Residue by residue: a minibinder against a bacterial acyltransferase

The target is an acyltransferase from bacteria.

Target sequence: MHFKTTNEIIVKRKLGHVGKNVDVRPHVFLSGTKNIFISDNVTIRHECSINAPSGKDTKEGKVYIEDNVLIAQYVIITSNLHQFKNPNIPVSNQSETAKTVRIKKGAWIGARAIILPGVTIGENSIVGAGAVVTKDVPPMAIVGGVPAKLLKYRDSGELE

Starting binder sequence: MITLEDINKNPEISATLSSEEEYNKFLKQLLDAIDEDENSDSFYAPDYFLDEDGNEVLTTDFYISGSIRRLIAKKITEDGKTTYPTYFIKIQ

Predicted complex (target, then binder):
């Protein structure tokens, strides 16, 4: 379909980097696009939101999505957040925190999960649907819940 | 050829392109102009579908200079001739 090529052109032009075989499905919202970096063989399903700080070459707040990552529908990934620690100032008037998010190779992010600033999702880990991830996820871990907690580690023999 | 100033002062920028090459050239000019606004770098990944007549349609929204602009591109084939009506319009 002709317009699939148009989608690839727009996404590759707008983002900081886009690797090979990247499928960004319709209605994915992308903000701070020059600070979003997608490697190879990544699928980002419908209605996800990926939010990094505006401006090119920011020091902090990058979003890295490494090889072979699968991101299911309605996932929110943000490296940017307003501060709220000063109760005498409205949140909208407090500064923003920018902390890099990295989703390492082979990770699978379940539908409606939320990945908060500064989180690293370890290699080949699984984030359960609806999870709110506030802390790093170890490699091979399966996490879930609000806030996300370790449920177990992947077992190479379980599916034989 | 298309600049950010052109976008800002024109609520609609449109063309009906006569080939895929001309369409891609127009798209590139538009994206270059959008990129002049370093502070407005939000957009939706395009939606694409077939309309009631079976024509291919692409839509997406860009946030530019405090406004929302919608790209609408169509591919229409009639009597063996294919054209690309393409619109970049202010919606907010």
């Amino acid at each position: 379909m002709h317009f699939k090529t148009t989608n690839e052109i727009i996404v590759k032009r707008k983002l900081g980097h886009v690797g090979k075989n990247v499928d960004v499905r319709p209605h994915v919202f992308l903000s701070g696009t020059k600070n979003i970096f997608i490697s190879d063989n990544v699928t980002i399903r419908h209605e996800c939101s990926i939010n990094a700080p505006s401006g090119k070459d920011t020091k902090e707040g990058k979003v890295y999505i490494e090889d072979n990552v699968l991101i299911a529908q309605y996932v929110i990934i943000t490296s940017n957040l307003h501060q709220f620690k000063n109760p005498n100032i409205p949140v909208s008037n407090q500064s923003e925190t920018a902390k890099t998010v990295r989703i390492k190779k082979g990770a699978w992010i379940g539908a409606r999960a939320i990945i908060l600033p500064g989180v690293t999702i370890g290699e080949n880990s699984i984030v359960g649907a609806g999870a709110v991830v506030t802390k790093d996820v170890p490699p091979m871990a399966i996490v879930g819940g609000v806030p996300a907690k370790l449920l177990k580690y992947r077992d190479s023999g379980e599916l034989e | 050829m298309i600049t950010l100033e052109d976008i800002n002062k024109n609520p609609e920028i449109s063309a009906t392109l006569s080939s895929e090459e001309e369409y891609n050239k127009f798209l590139k000019q538009l994206l270059d102009a959008i990129d002049e606004d370093e502070n407005s770098d939000s957009f939706y990944a395009p939606d694409y579908f077939l309309d009631e007549d079976g024509n291919e349609v692409l839509t997406t929204d860009f946030y530019i200079s405090g406004s929302i602009r919608r790209l609408i591109a169509k591919k229409i084939t009639e009597d063996g001739k294919t054209t690309y009506p393409t619109y970049f319009i202010k919606i907010q």

The structures and the changes in binding described here are a computational model's predictions; none of them was observed in an experiment.

The first mutant carried Phe43Leu + Lys74Ile. In the starting design, the binder's Phe43 sat on a strand against the target's Ile10, Val11, Lys14, Leu30 and Thr33, and paired backbone to backbone with Leu30. Lys74, on another strand, only grazed the target's Phe3. Due to Phe43Leu + Lys74Ile, the interaction is predicted to be undermined, so the starting design remained the running best. Leu43 kept the backbone pairing but touched only Lys14 with its side chain, while Ile74 still grazed Phe3. A likely reason is that leucine is smaller than phenylalanine and fills less of this greasy patch.

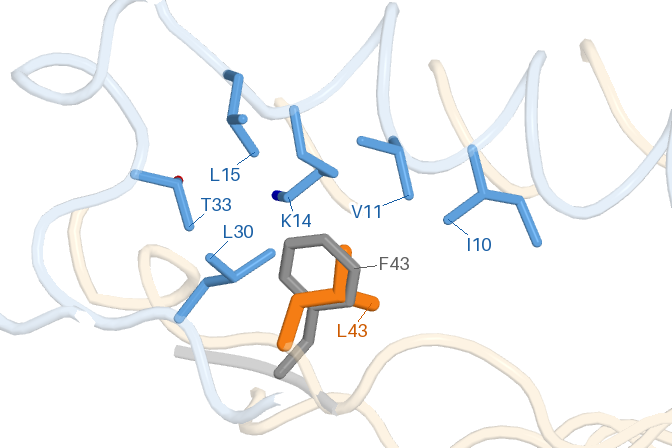
Close-up of Phe43Leu, with the old side chain in gray, the new one in orange and target residues, including Ile10, Val11, Lys14, Leu30 and Thr33, in blue. Throughout, dashed lines are the polar contacts of just the one model drawn; a bond that most other predictions lack is treated as absent in the text.

The next mutant carried Tyr44Glu + Tyr48Glu. Tyr44, on the same strand as Phe43, lay against the target's His27 and Phe29, and Tyr48, in the loop that follows, lay against Phe3. The binder bearing Tyr44Glu + Tyr48Glu is predicted to engage the target more tightly than the starting design does, and both edits were carried forward. Glu44 kept Phe29 but lost His27, and Glu48 stayed against Phe3. Those contacts show no gain that would explain the improvement, and the pair doesn't tell us which glutamate mattered.

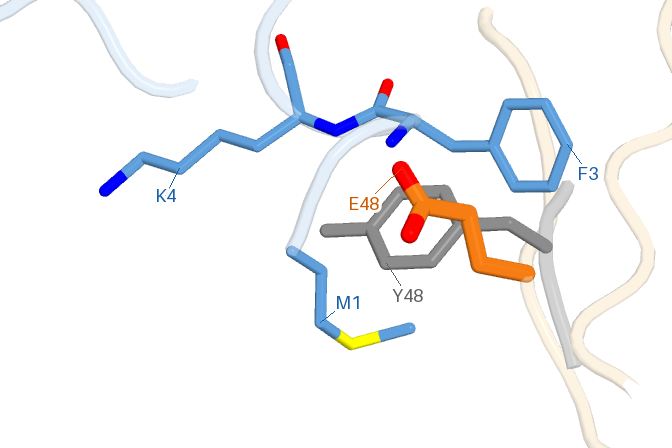
Close-up of Tyr48Glu, with the target's Met1, Phe3 and Lys4.

On that background came Lys28Glu + Thr60Val. Lys28, on the binder's long helix, rested against the target's Ile9, and Thr60, on a strand, made only slight contact with Ile10. Relative to the running best, Lys28Glu + Thr60Val is predicted to make the interaction with the target neither stronger nor weaker, and neither edit was kept. Yet there were new contacts: Glu28 formed a salt bridge with the target's Arg13, and Val60 settled against Ile10. The contacts don't explain why these additions brought no predicted benefit.

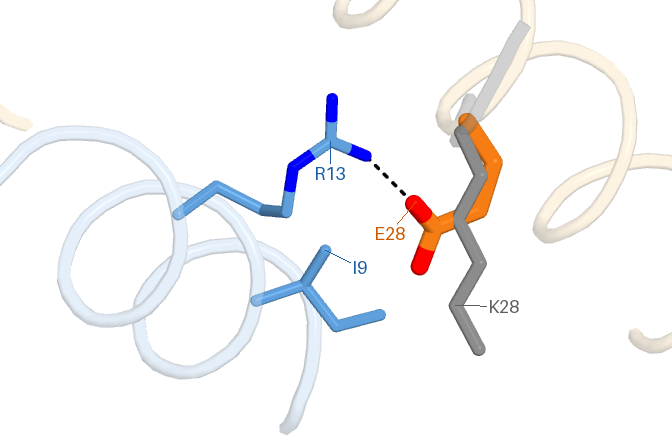
Close-up of Lys28Glu, with the target's Ile9 and Arg13.

Lys28Glu then came back in different company, as Lys28Glu + Phe43Tyr. Lys28 was again against Ile9, and Phe43 still had its contacts with Ile10, Val11, Lys14, Leu30 and Thr33. Due to Lys28Glu + Phe43Tyr, the interaction is predicted to be reinforced, and both edits joined the running best. Glu28 again bridged to Arg13. Tyr43 kept its backbone pairing with Leu30 and all its side-chain neighbors except Val11. Since Lys28Glu had brought no gain alongside Thr60Val, Tyr43 may have contributed here, but the two weren't separated. Tyrosine does keep the aromatic ring that leucine lacked.

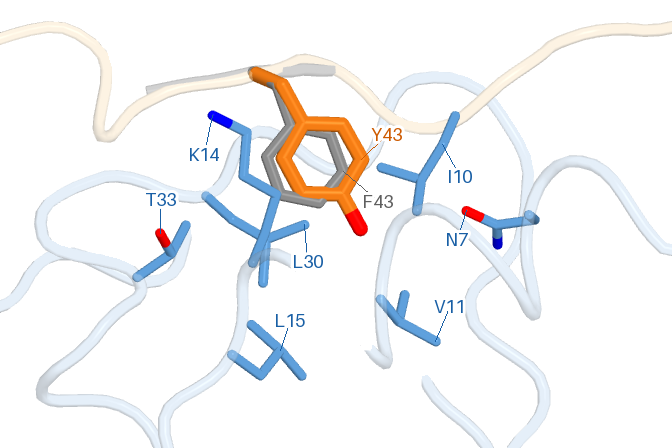
Close-up of Phe43Tyr, with target residues including Asn7, Ile10, Val11, Lys14, Leu30 and Thr33.

The next mutant carried Asp35Glu + Glu48Met. Asp35, on the helix, held salt bridges with the target's Arg13 and Lys14, while Glu48 made only light contact with Met1, His2 and Phe3. The binder bearing Asp35Glu + Glu48Met is predicted to engage the target less tightly than the running best does, so the running best stood. Glu35 bridged to Lys34 instead, and Met48 lay more firmly against Met1 and Phe3. Perhaps one charge partner in place of two cost more than the methionine gained.

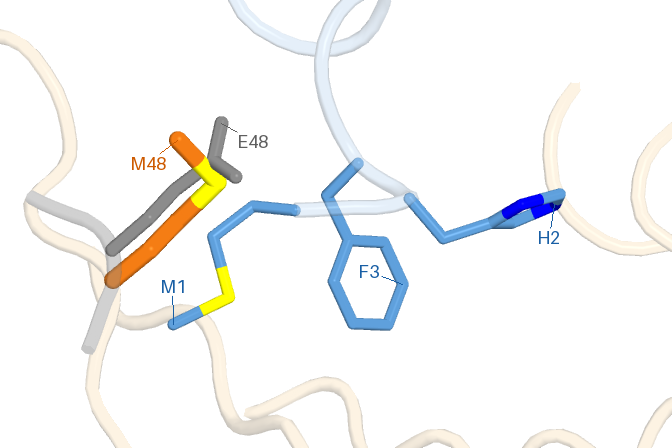
Close-up of Glu48Met, with the target's Met1, His2 and Phe3.

Leu31Phe + Asp32Gln moved us to the middle of the helix. Leu31 sat against the target's Ile10 and Arg13, and Asp32 made a salt bridge with the same Arg13. Relative to the running best, Leu31Phe + Asp32Gln is predicted to make the interaction with the target much weaker, and neither edit was kept. Phe31 kept its neighbors and added Ile9, but Gln32 only brushed Arg13. The likely cost is the lost salt bridge, because glutamine carries no charge to offer the arginine, though the phenylalanine can't be cleared.

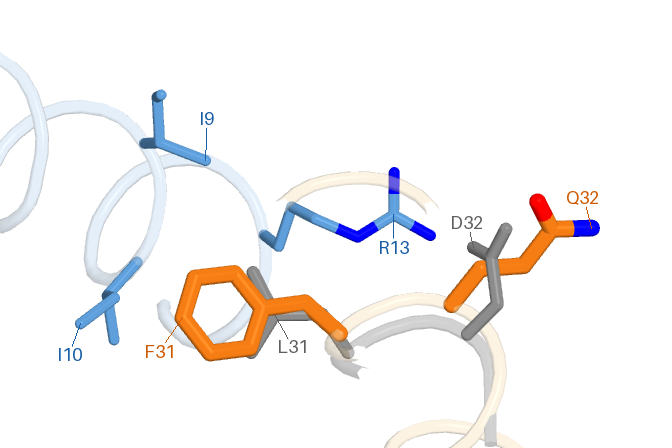
Close-up of Leu31Phe + Asp32Gln, with the target's Ile9, Ile10 and Arg13.

Position 43 returned with Tyr43Met + Ala73Leu. Tyr43 touched the target's Ile10, Lys14, Leu30 and Thr33, and Ala73, on a strand, touched Phe3. Due to Tyr43Met + Ala73Leu, the interaction is predicted to be undermined, and the running best was unchanged. Met43 held on to Lys14 and Leu30 but lost Ile10 and Thr33, while Leu73 still met Phe3. Nearby, the binder's Ala45 lost its backbone pairing with His27. The flexible methionine may be a poor stand-in for an aromatic ring here.

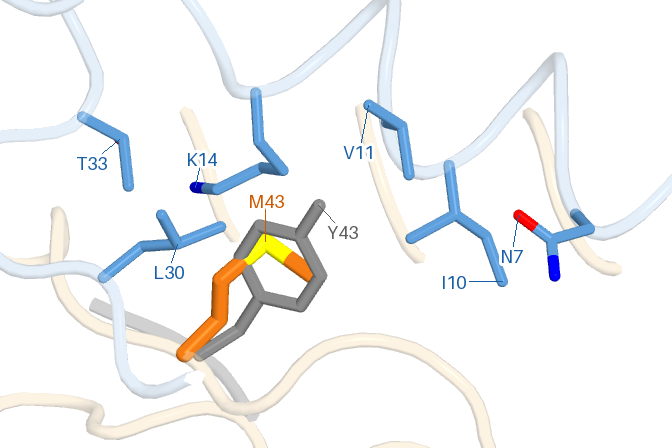
Close-up of Tyr43Met, with the target's Asn7, Ile10, Val11, Lys14, Leu30 and Thr33.

Then came Ser42His + Glu48Phe. Ser42, next to Tyr43 on the strand, sat against the target's Phe29 and Ser31, and Glu48 had its light contact with Met1, His2 and Phe3. The binder bearing Ser42His + Glu48Phe is predicted to engage the target less tightly than the running best does, so both edits were dropped. At the edited sites nothing looks wrong: His42 kept both neighbors, and Phe48 lay against Phe3. The losses were elsewhere, in Asp35's salt bridge with Lys14 and Asp41's hydrogen bond to the backbone of Gly55, and the contacts don't show why.

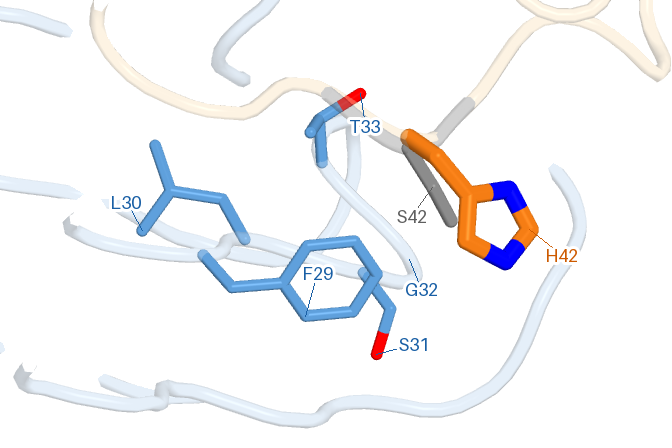
Close-up of Ser42His, with the target's Phe29, Leu30, Ser31, Gly32 and Thr33.

The next mutant carried Leu31Val + Asp47Trp. Leu31 was again against Ile10 and Arg13, and Asp47, in a loop, touched the target's Pro26 and His27 and hydrogen-bonded to His27. Relative to the running best, Leu31Val + Asp47Trp is predicted to make the interaction with the target much weaker, and the running best stood. The model couldn't settle on a reliable placement for this binder, so there are no new contacts to describe. One possible factor is that tryptophan has no negative charge to set beside the histidine.

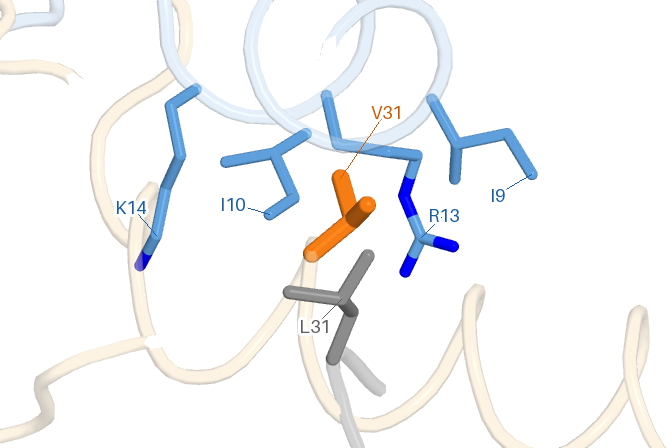
Close-up of Leu31Val, laid onto the earlier design's pose, with the target's Ile9, Ile10, Arg13 and Lys14.

Glu28Lys + Asp41Ser put the original lysine back on the helix. Glu28 had its salt bridge with Arg13. Asp41, in the loop before the strand, paired with the backbones of Gly32 and Thr33, touched Gly32 and Ser54, and hydrogen-bonded to Ser54 and to the backbone of Gly55. Due to Glu28Lys + Asp41Ser, the interaction is predicted to be badly undermined, and neither edit was kept. Lys28 found no lasting contact, Ser41 kept only the backbone pairing with Gly32, and the binder's Asp32 lost its own bridge to Arg13. A positive lysine near a positive arginine is a plausible part of the trouble, alongside the lost Asp41 contacts.

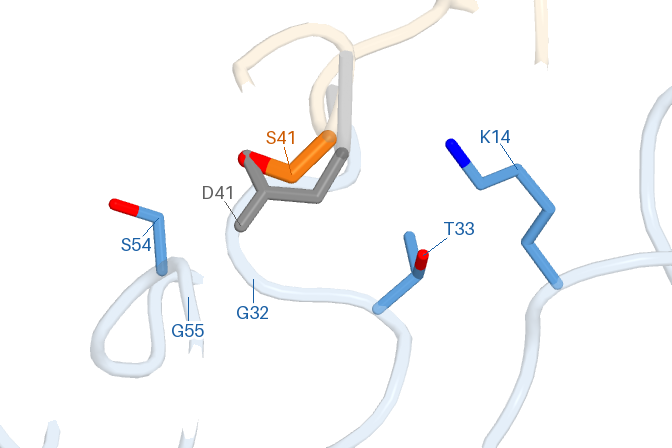
Close-up of Asp41Ser, with the target's Lys14, Gly32, Thr33, Ser54 and Gly55.

The next mutant carried Glu20Gln + Phe62Asp. Glu20, near the start of the helix, had no lasting contact with the target, while Phe62, on a strand, lay against Ile10 and Lys14. The binder bearing Glu20Gln + Phe62Asp is predicted to engage the target far less tightly than the running best does, and the running best was unchanged. Asp62 gained a salt bridge with Lys14 but lost Ile10, and Gln20 merely grazed His2 and Thr5. The new bridge probably didn't repay the loss of a large greasy ring beside the isoleucine.

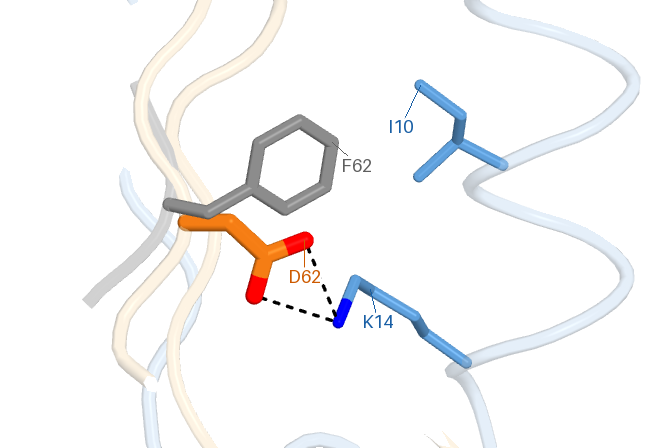
Close-up of Phe62Asp, with the target's Ile10 and Lys14.

Tyr43Met appeared again, now as Tyr43Met + Leu58Glu. Tyr43 had its usual neighbors, Ile10, Lys14, Leu30 and Thr33, and Leu58, on a strand, sat against the target's Phe3 and Thr6. Relative to the running best, Tyr43Met + Leu58Glu is predicted to make the interaction with the target much weaker, and both edits were dropped. Met43 lost only Thr33 this time, and Glu58 still touched Phe3 and Thr6. The contact lists look similar, but a charged side chain is probably a poor partner for Phe3.

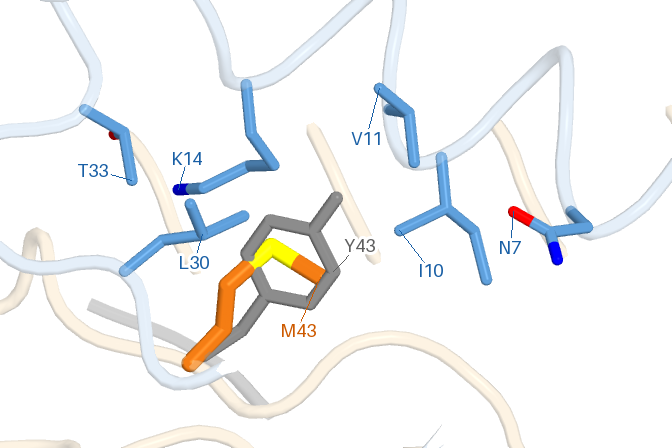
Close-up of Tyr43Met in this second pairing, with the target's Asn7, Ile10, Val11, Lys14, Leu30 and Thr33.

Next was Glu20Asp + Tyr63Val. Glu20 again had no lasting contact, and Tyr63, next to Phe62, lay against the target's Phe29. Due to Glu20Asp + Tyr63Val, the interaction is predicted to be undermined, and the running best stood. Asp20 just brushed His2, and Val63 had no steady contact at all. The smaller valine, without an aromatic ring, probably couldn't replace what tyrosine offered Phe29.

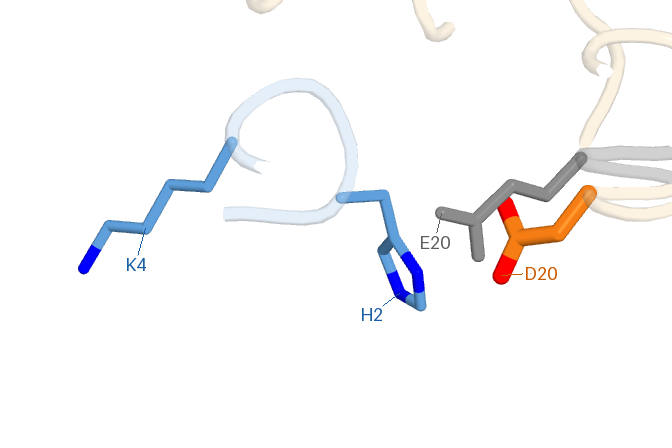
Close-up of Glu20Asp, with the target's His2 and Lys4.

The next mutant carried Val57Pro + Leu58Phe. Val57, at the end of a loop, barely reached the target's Phe3, and Leu58 sat against Phe3 and Thr6. The binder bearing Val57Pro + Leu58Phe is predicted to engage the target more tightly than the running best does, and both edits were carried forward. Phe58 kept Phe3 and Thr6 and added Asn7 and Ile10, while Pro57 had only a faint contact with Met1. The larger aromatic ring is the likelier source of the gain, though the proline came with it.

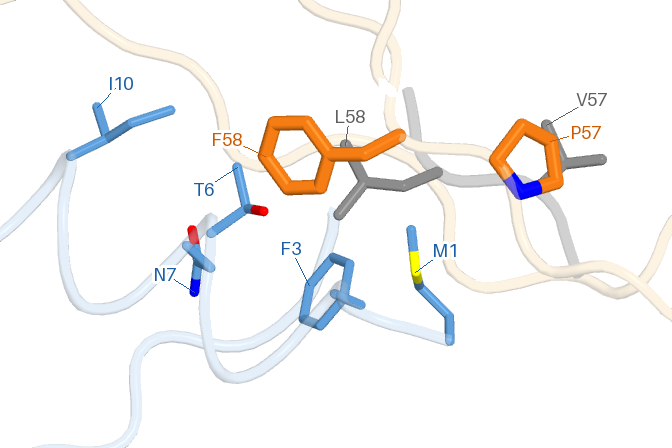
Close-up of Val57Pro + Leu58Phe, with the target's Met1, Phe3, Thr6, Asn7 and Ile10.

On this new background came Ala45Leu + Asp47Tyr. Ala45, on the strand, touched the target's Pro26 and paired backbone to backbone with His27 and Val28. Asp47 touched His27 and hydrogen-bonded to it. Relative to the running best, Ala45Leu + Asp47Tyr is predicted to make the interaction with the target much weaker, and neither edit was kept. Leu45 kept the backbone pairing and reached Ile10, Val11, Val24 and Leu30, so it gained greasy contacts. Tyr47 still touched His27 but without the hydrogen bond, and losing the acid there may have mattered.

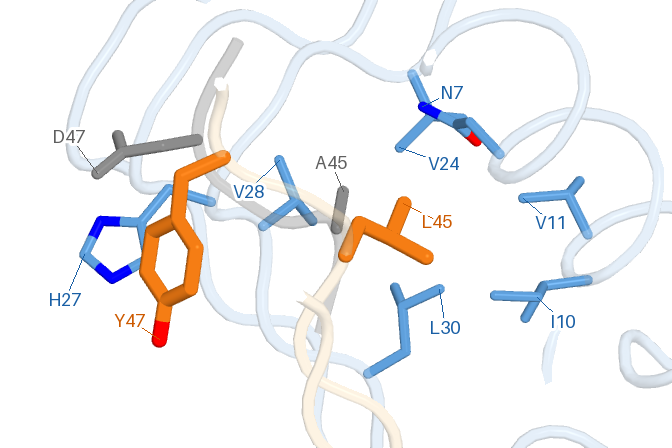
Close-up of Ala45Leu + Asp47Tyr, with the target's Asn7, Ile10, Val11, Val24, His27, Val28 and Leu30.

Then came Leu27Ala + Ile34Asp, both on the helix. Leu27 sat against the target's Thr6 and Ile9, and Ile34 only skimmed Lys14. Due to Leu27Ala + Ile34Asp, the interaction is predicted to be badly undermined, and the running best stood. The whole binder shifted on the target. Ala27 now touched Ile10 instead, and Asp34 formed a salt bridge with Lys14. Alanine's small side chain probably gives the helix less to hold on with, and the new bridge didn't make up for it.

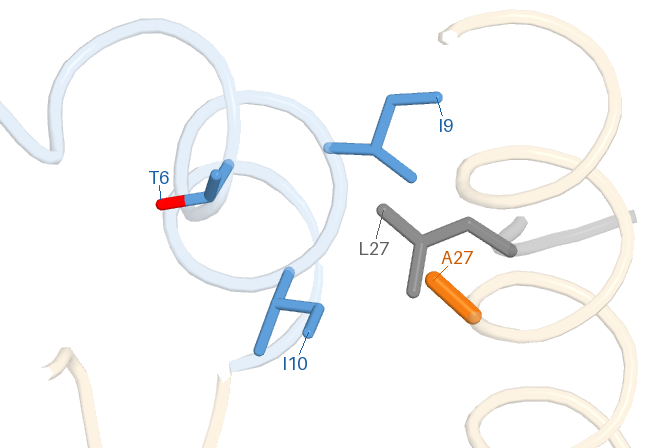
Close-up of Leu27Ala, with the target's Thr6, Ile9 and Ile10.

That leaves the mutant with Val57Pro + Leu58Phe as the overall best. It also carries Tyr44Glu, Tyr48Glu, Lys28Glu and Phe43Tyr, and is predicted to bind far more strongly than the starting design.

Final binder sequence: MITLEDINKNPEISATLSSEEEYNKFLEQLLDAIDEDENSDSYEAPDEFLDEDGNEPFTTDFYISGSIRRLIAKKITEDGKTTYPTYFIKIQ

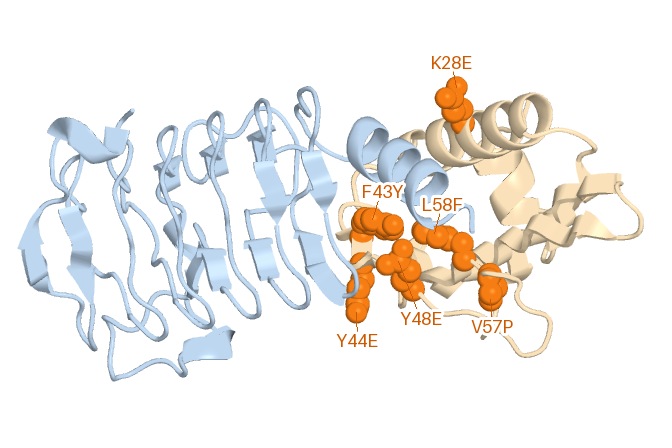
The whole final complex, with the target in pale blue, the binder in pale orange and the side chains that differ from the start as orange spheres.

So what does this target want from a binder? The predictions favor large greasy side chains over the target's Phe3, Ile9 and Ile10. Position 43 favors an aromatic residue: tyrosine came in with a gain, while leucine and methionine appeared only in weaker mutants. Position 58 favors phenylalanine, and glutamate there came with a large loss. Phe62 and Tyr63 are best left aromatic, and Leu27 and Leu31 best left as leucine, although every replacement was tested alongside another edit.

Around that core, the predictions favor acids facing the target's basic residues. Asp32 and Glu28 suit Arg13, although Glu28 showed no benefit in one of its pairings. Asp35 suits the cluster of Arg13, Lys14 and Lys34, and lengthening it to glutamate came with a loss. Asp47 belongs beside His27, since both aromatic replacements came with large losses. Asp41 is worth keeping for its contacts with the loops around Gly32 and Ser54. Glutamate is also favored at 44 and 48, for reasons the contacts leave unclear.

What to avoid is a charge in the greasy core, a lysine facing Arg13, or a small side chain where Leu27 anchors the helix. Extra contacts alone are a poor guide: Leu45, Phe31 and Phe48 all gained some, yet each sat in a mutant predicted to bind more weakly.